# Mutating a nanobody against a Ferrimonas dehydrogenase

The target was an FAD/FMN-containing dehydrogenase from Ferrimonas.

Target sequence: MKKYLVAAALSAATVFPAAALEMGQPLPYLTLEDQHGGAHSLTGNVHTLLFTRDKGGSDVASAALDGVEQAQLEAKQVVYVADISIMPSIITSMFALPKMRKQPWLTLMDDKGDATANFPHQTNEVTMVRFENGNVADIQYFSDGAELKTALAL

Starting nanobody, numbered sequentially rather than by an antibody scheme: QVQLVESGGGLVQTGGSLRLSCAASGRTFSKLIMGWFRQAPGKEREFVSSISAGGILTFYANSVKGRFTISRDNAKNTVYLQMNSLKAEDTAVYYCAASRRHFGTFDTVEEANYWGQGTQVTVSS

Folding the sequences together gives this model.
């Protein structure tokens, strides 16, 4: 079994992968905690996965989800995953987590960066992955929250 | 009010499989977090698995991870528990449960708002 992710067309680097999101591949098995400490495994019912790896991306995602509750995300089968590993843990615990706990949607967190190391990403953007029949069918990047919100039909 | 009715329990040998179903009445099923709990004789009811309202998130007790799979079909108002590699320790009455929590999954008896009557699963060697 390959352990390496070849990132989308913009990457030449070989990375030791945990999970990959590539065109035609299934959503990998993934268990992450939300900001409230609840552990969750993603299922093949996910239609849209949003991914961010940095503050700029998370700001775009937050703007897109402004006024949105988790029940709406469940109805659209949208999940939000964030790699928060680039923040020092004290910044995460003192500032980021308290803010995230006030949000009415769940953020599934990769606090070490290992689980999502091979996810496609671009700096300061949200990666939107769409699935059809359990397999990746489309990957798009958004730098504007209003455009992302429109694309999610939220 | 939601009514939950379990089926699919029975007698099975160690290493075998069973699929439990839980049919729900009411048009709010797609807004409920669904779960399975079990109770062996002389023990307290314990969490087995739960699934979010949209079916995108699941959670499992450590004792069943990798062996049990929860799923749901909101068009049929039904939640399922596929139980594989059954062990004697899995012998219990299995209860379907539903929670009105707004999001995520649940794993405590206190979080459940609705319960079924239960279905017996007996695993023999």
């Amino acid at each position: 079994m390959k352990k390496y992710l070849v990132a989308a067309a913009l990457s030449a680097a070989t990375v030791f992968p945990a999970a990959a999101l590539e065109m035609g591949q299934p959503l990998p098995y993934l268990t992450l905690e939300d900001q409230h400490g609840g552990a969750h495994s993603l299922t093949g019912n996910v239609h849209t996965l949003l991914f961010t790896r940095d503050k700029g991306g998370s700001d775009v995602a937050s703007a897109a989800l402004d006024g949105v509750e988790q029940a709406q995300l469940e109805a659209k089968q949208v999940v939000y995953v964030a790699d928060i590993s680039i923040m020092p843990s004290i910044i995460t615990s003192m500032f980021a987590l308290p803010k995230m706990r006030k949000q009415p949607w769940l953020t599934l967190m990769d606090d070490k960066g290992d689980a999502t190391a091979n996810f496609p990403h671009q700096t300061n953007e949200v990666t939107m992955v769409r699935f059809e029949n359990g397999n990746v069918a489309d990957i798009q990047y958004f730098s504007d929250g209003a455009e992302l919100k429109t694309a999610l039909a939220l | 009010q939601v009514q939950l009715v379990e089926s699919g329990g029975g007698l099975v040998q160690t290493g075998g499989s069973l699929r439990l179903s839980c049919a729900a009445s009411g048009r709010t099923f797609s807004k409920l977090i669904m779960g399975w709990f079990r109770q062996a004789p002389g023990k307290e009811r314990e969490f087995v698995s739960s699934i979010s309202a949209g079916g995108i998130l699941t959670f499992y007790a450590n004792s069943v991870k990798g062996r049990f799979t929860i799923s749901r079909d909101n068009a049929k108002n039904t939640v399922y528990l596929q139980m594989n590699s059954l062990k004697a320790e899995d012998t219990a009455v299995y209860y379907c449960a539903a929670s009105r929590r707004h999001f995520g999954t649940f794993d405590t008896v206190e979080e459940a708002n609705y319960w079924g009557q239960g279905t017996q699963v007996t695993v023999s060697s």

Nothing here was measured in the laboratory: all structures and binding outcomes were predicted by computation.

## Trial 1: T to R at position 105

T105, in the binder's CDR3 loop, rested against the target's H40. Changed to arginine, it gave a variant that ranked higher and became the working design.

R105 lay against the target's G38 and hydrogen-bonded to the backbone of A39, while binder L57 gained contact with target L42. A better fit along this target strand may explain the gain.

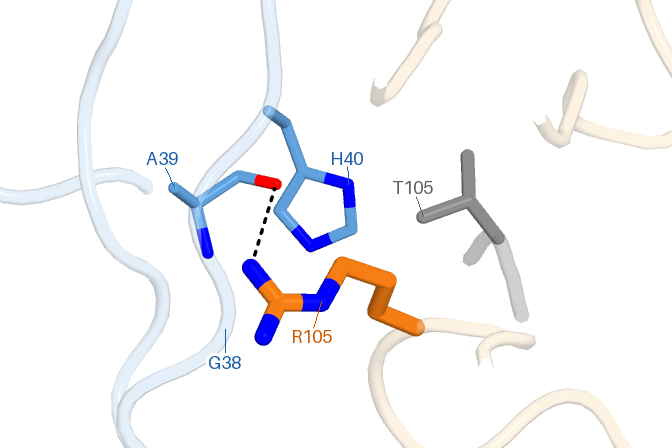
T to R at position 105 beside target G38, A39 and H40, with the old side chain gray, the new one orange and target residues blue. Throughout, dashed lines are the polar contacts of just the one model drawn; the text follows the consensus of the predictions, so the two can differ.

## Trial 2: A to G at position 53

In CDR2, the binder's A53 leaned on the target's E74. Substituting glycine left the ranking about the same, so alanine stayed.

G53 only grazed E74, suggesting that the alanine's methyl group contributed little.

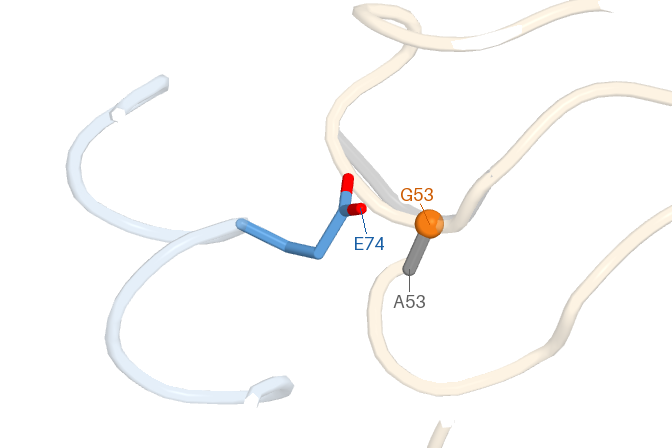
A to G at position 53, with target E74.

## Trial 3: I to L at position 56 and L to Y at position 57

Binder I56, which became leucine, had a backbone-to-backbone hydrogen bond with target T43 and nestled among N45, V46, E74 and Q77. Its neighbor L57, which became tyrosine, touched target H40 and L42. The pair came out far behind in the prediction and was dropped.

The model could not place this binder reliably, so there were no contacts to interpret, and this trial alone could not separate the mutations.

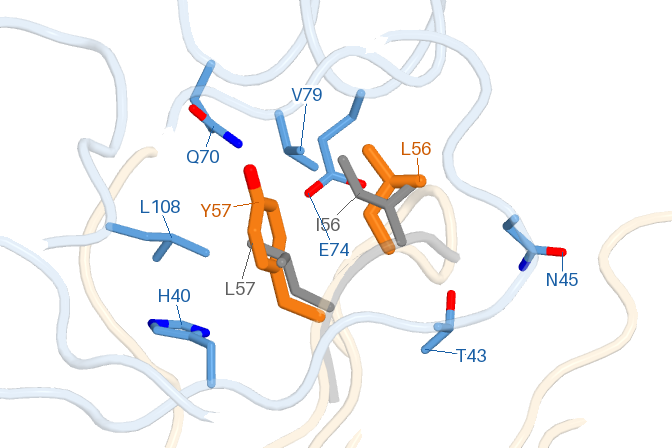
I to L at position 56 and L to Y at position 57, with target H40, T43, N45, Q70, E74, V79 and L108.

## Trial 4: I to L at position 56

This time leucine alone replaced I56, in its niche between the target's T43–V46 loop, E74 and Q77. The variant ranked far lower, and isoleucine was retained.

L56 kept those contacts and also reached target V78, but hydrogen bonds from binder G54 to target Q77 and from binder R105 to target A39 disappeared. Leucine branches one carbon farther from the backbone than isoleucine, and that shape may have nudged the loops out of position. Touching more of the target did not mean fitting it better.

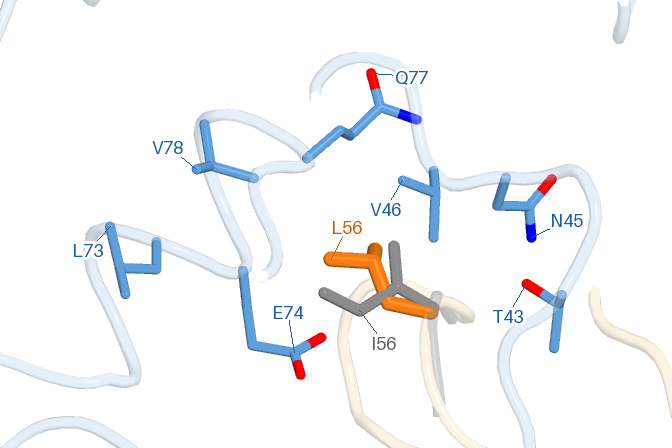
I to L at position 56, with target T43, N45, V46, L73, E74, Q77 and V78.

## Trial 5: S to E at position 52

The binder's S52 hydrogen-bonded to E74, on a target helix. With glutamate in its place, the design was much less likely to bind, by the model, and was set aside.

No trustworthy binding arrangement emerged. The likely trouble was exchanging a small hydrogen-bond donor for a longer, negative side chain beside the negative E74.

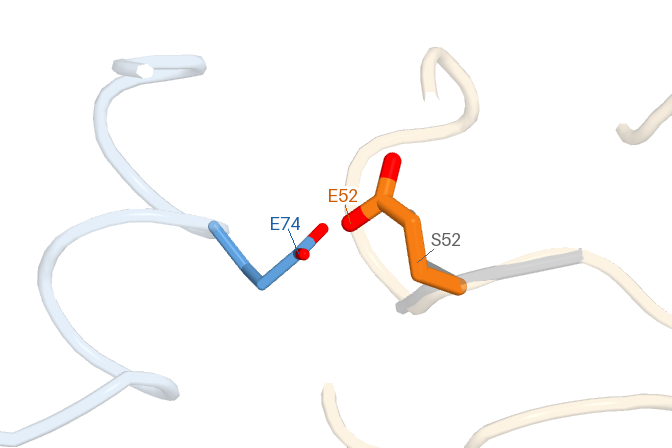
S to E at position 52, laid onto the earlier design's pose, with target E74.

## Trial 6: G to F at position 55

Phenylalanine replaced binder G55, whose backbone hydrogen-bonded to target T43 and N45. The variant badly underperformed in silico and was discarded.

Its position on the target was uncertain. Glycine permits tight turns and close backbone approaches, either of which a bulky aromatic residue could have disrupted.

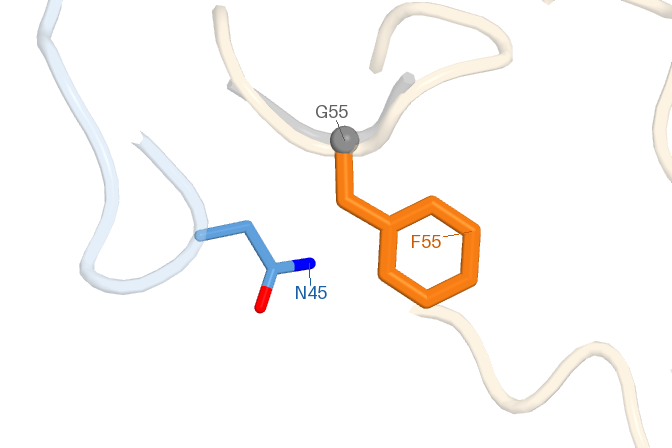
G to F at position 55, with target N45.

## Trial 7: T to V at position 58

Binder T58 paired backbone to backbone with target S41, bonded to that residue's backbone through its hydroxyl too, and touched T43. The valine variant was predicted to bind more tightly and became the working design.

V58 preserved the backbone pairing and sat against S41 and T43. Valine has threonine's branched shape with a methyl in place of the hydroxyl. Nonpolar contact was apparently worth more here than the side-chain hydrogen bond, perhaps because a hydroxyl must shed water to enter an interface.

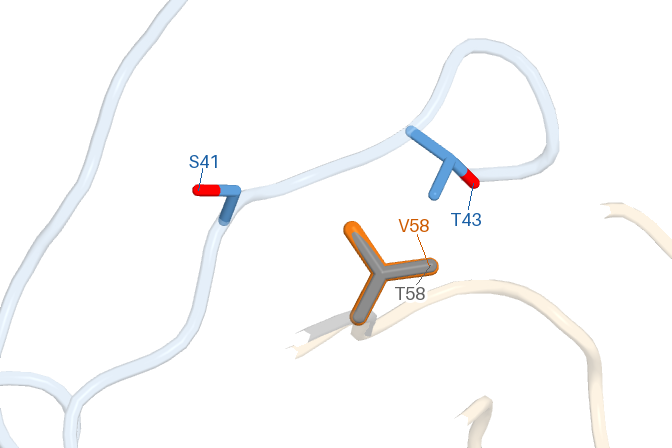
T to V at position 58, with target S41 and T43.

## Trial 8: R to S at position 105

In the working design at this stage, R105's steady contact was with target G38. Shortening it to serine made no clear difference to the prediction, and arginine remained.

S105 also touched G38. The earlier gain at this position therefore probably did not require arginine's charge or length.

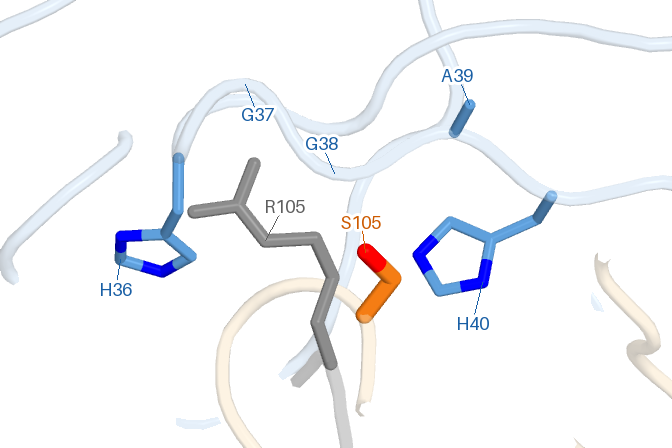
R to S at position 105, with target H36, G37, G38, A39 and H40.

## Trial 9: A to P at position 53 and R to N at position 101

Proline replaced binder A53, which touched target E74, and asparagine replaced CDR3's R101, which had no lasting target contact. Together they came out ahead in the prediction, and both entered the working design.

P53 still met E74, and N101 still lacked a steady partner, so these contacts did not explain the gain. Proline might have stiffened CDR2 in a useful shape, or removing a positive charge might have helped indirectly, but neither mutation was tested alone.

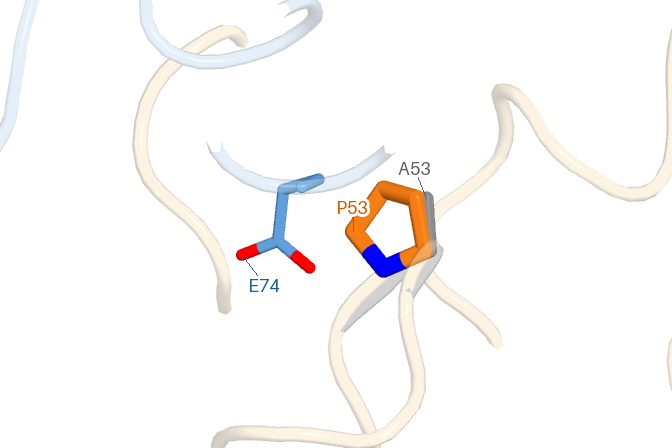
A to P at position 53, with target E74.

## Trial 10: L to M at position 57

Binder L57, lying against target H40 and L42, was changed to methionine. The variant ranked about level with the working design and was not adopted.

M57 kept H40 but traded L42 for the target's L106 and L108. One set of hydrophobic contacts seemed to substitute for another.

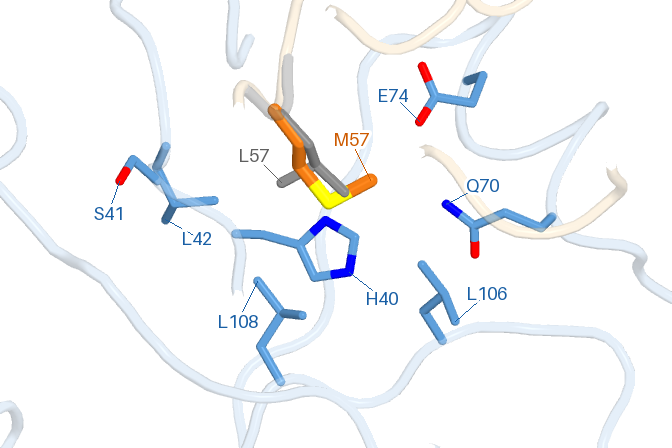
L to M at position 57, with target H40, S41, L42, Q70, E74, L106 and L108.

## Trial 11: G to S at position 54

The backbone of binder G54 hydrogen-bonded to target E74 and Q77. With serine there, the design was predicted to bind more weakly, so glycine stayed.

S54 bonded to E74 through both backbone and side chain, and its backbone engaged target N45 instead of Q77. Binder G55 lost its bond to N45 and binder R105 let go of target A39 and H40, although binder I56 reached target V79. Accommodating even a small side chain seemingly rearranged the interface at a net cost.

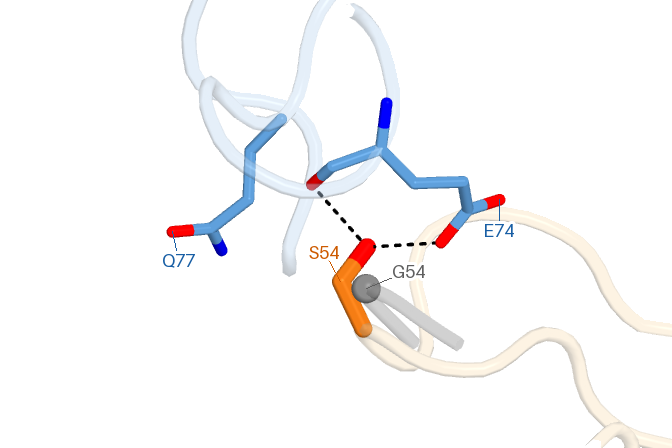
G to S at position 54, with target E74 and Q77.

## Trial 12: G to E at position 54

The same glycine, with its backbone bonds to target E74 and Q77, was next replaced by glutamate. This variant ranked far below the working design and was dropped.

E54 pressed against E74 and Q77, with backbone bonds to target N45 and E74. Again binder G55 lost N45, and R105 lost target A39 and H40. Extra bulk and charge repulsion from E74 probably compounded the disturbance seen with serine.

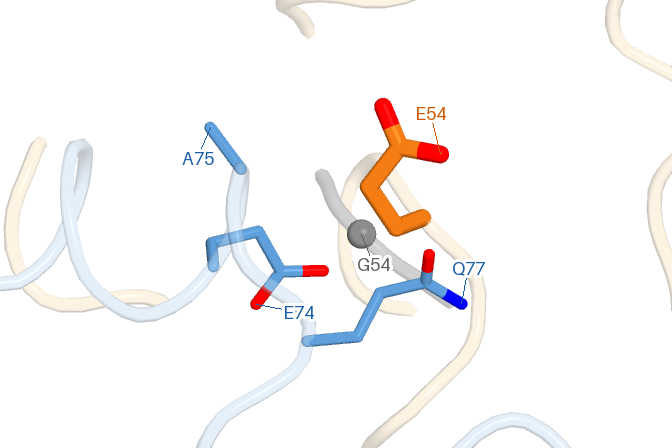
G to E at position 54, with target E74, A75 and Q77.

## Trial 13: S to G at position 52

Changing binder S52 to glycine removed the hydroxyl that bonded to target E74. By the model, the result was far less likely to bind, and serine was kept.

G52 scarcely reached E74, and binder R105 exchanged target A39 and H40 for a bond to the backbone of H36. Since glycine added neither bulk nor charge, the serine's hydrogen bond itself appeared important, though extra loop flexibility may have contributed.

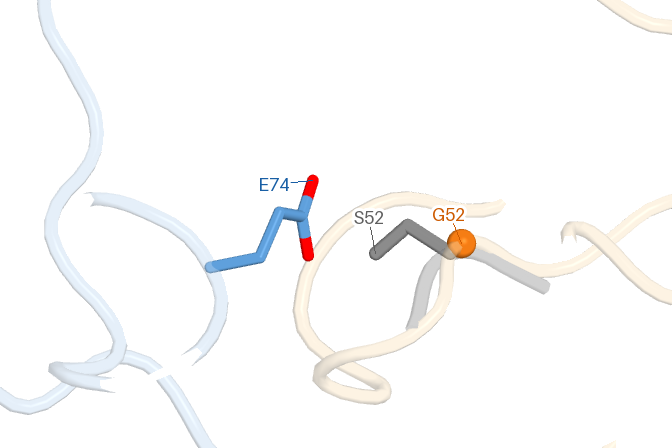
S to G at position 52, with target E74.

## Trial 14: G to I at position 54 and G to S at position 55

Binder G54, backbone-bonded to target E74 and Q77, became isoleucine, while G55, backbone-bonded to target T43 and N45, became serine. The combination underperformed in silico by a wide margin and was not carried forward.

I54 touched target E74, A75 and Q77, but its backbone bond to Q77 switched to N45. S55 retained glycine's bonds. In CDR3, F103 lost target L106, and R105 moved from target A39 and H40 to H36. Crowding at position 54 would fit the earlier trials, although S55's share was unknown.

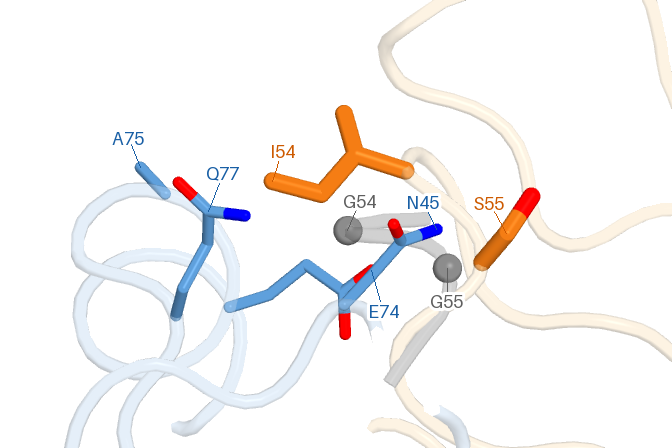
G to I at position 54 and G to S at position 55, with target N45, E74, A75 and Q77.

## Trial 15: L to G at position 57

Glycine took away the side chain with which binder L57 touched target H40 and L42. Predicted binding was much weaker, and leucine stayed.

The model found no dependable placement. Given that methionine was tolerated, this position probably needed hydrophobic bulk to cover the target's surface.

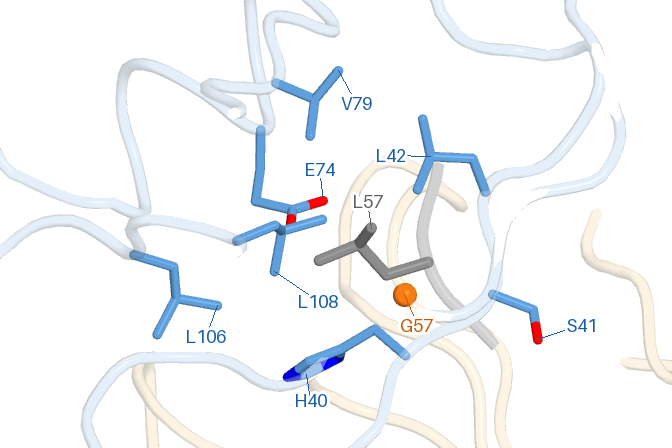
L to G at position 57, laid onto the earlier design's pose, with target H40, S41, L42, E74, V79, L106 and L108.

## Trial 16: L to E at position 57 and F to I at position 59

Glutamate replaced binder L57, beside target H40 and L42, and isoleucine replaced binder F59, which rested on target A39. The variant fell far behind in the prediction, leaving the working design unchanged.

The complex could not be modelled with confidence. Burying a charge near the target's leucines was a plausible cause, but losing the aromatic ring at position 59 could also have mattered.

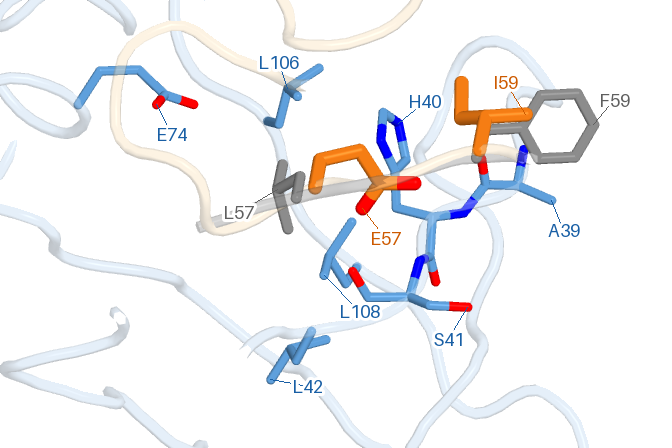
L to E at position 57 and F to I at position 59, laid onto the earlier design's pose, with target A39, H40, S41, L42, E74, L106 and L108.

## The final design

The best design came from trial 9 and ranked far higher than the start, with a confidently predicted interface. It carried A to P at position 53, T to V at position 58, R to N at position 101 and T to R at position 105.

Final sequence: QVQLVESGGGLVQTGGSLRLSCAASGRTFSKLIMGWFRQAPGKEREFVSSISPGGILVFYANSVKGRFTISRDNAKNTVYLQMNSLKAEDTAVYYCAASRNHFGRFDTVEEANYWGQGTQVTVSS

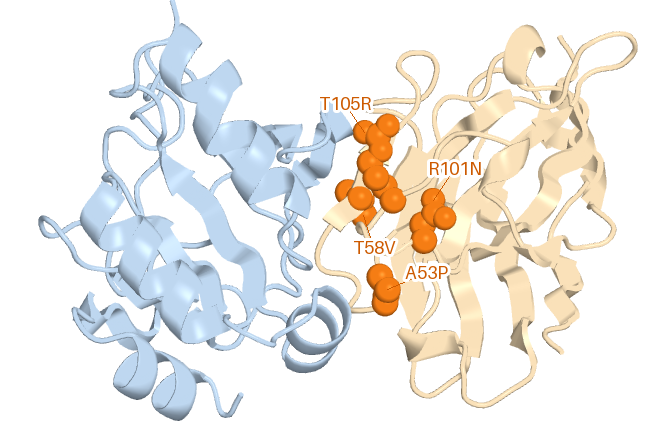
The whole final complex, with the target pale blue, the binder pale orange and side chains that differ from the start as orange spheres.

## What this target wants from a binder

The predictions favored an interface carried by CDR2, largely through backbone hydrogen bonds to target S41, T43, N45, E74 and Q77. On the binder, they preferred serine at 52 to bond with E74, glycines at 54 and 55, and isoleucine over leucine at 56. Position 57 suited a sizable hydrophobic residue, leucine or methionine, and 58 suited valine over threonine.

In CDR3, arginine at 105 outranked threonine, with serine about as good as arginine. Binder P53 and N101 were favored as a pair. Binder F59 rested on target A39, and binder F103 on target H36 and L106, but neither ring's contribution was isolated.

The predictions argued against acidic residues near target E74, added side chains at binder position 54, aromatic bulk at 55, and stripping the side chain from 52 or 57. They favored preserving the close fit of the CDR2 backbone over adding contacts that disturbed it.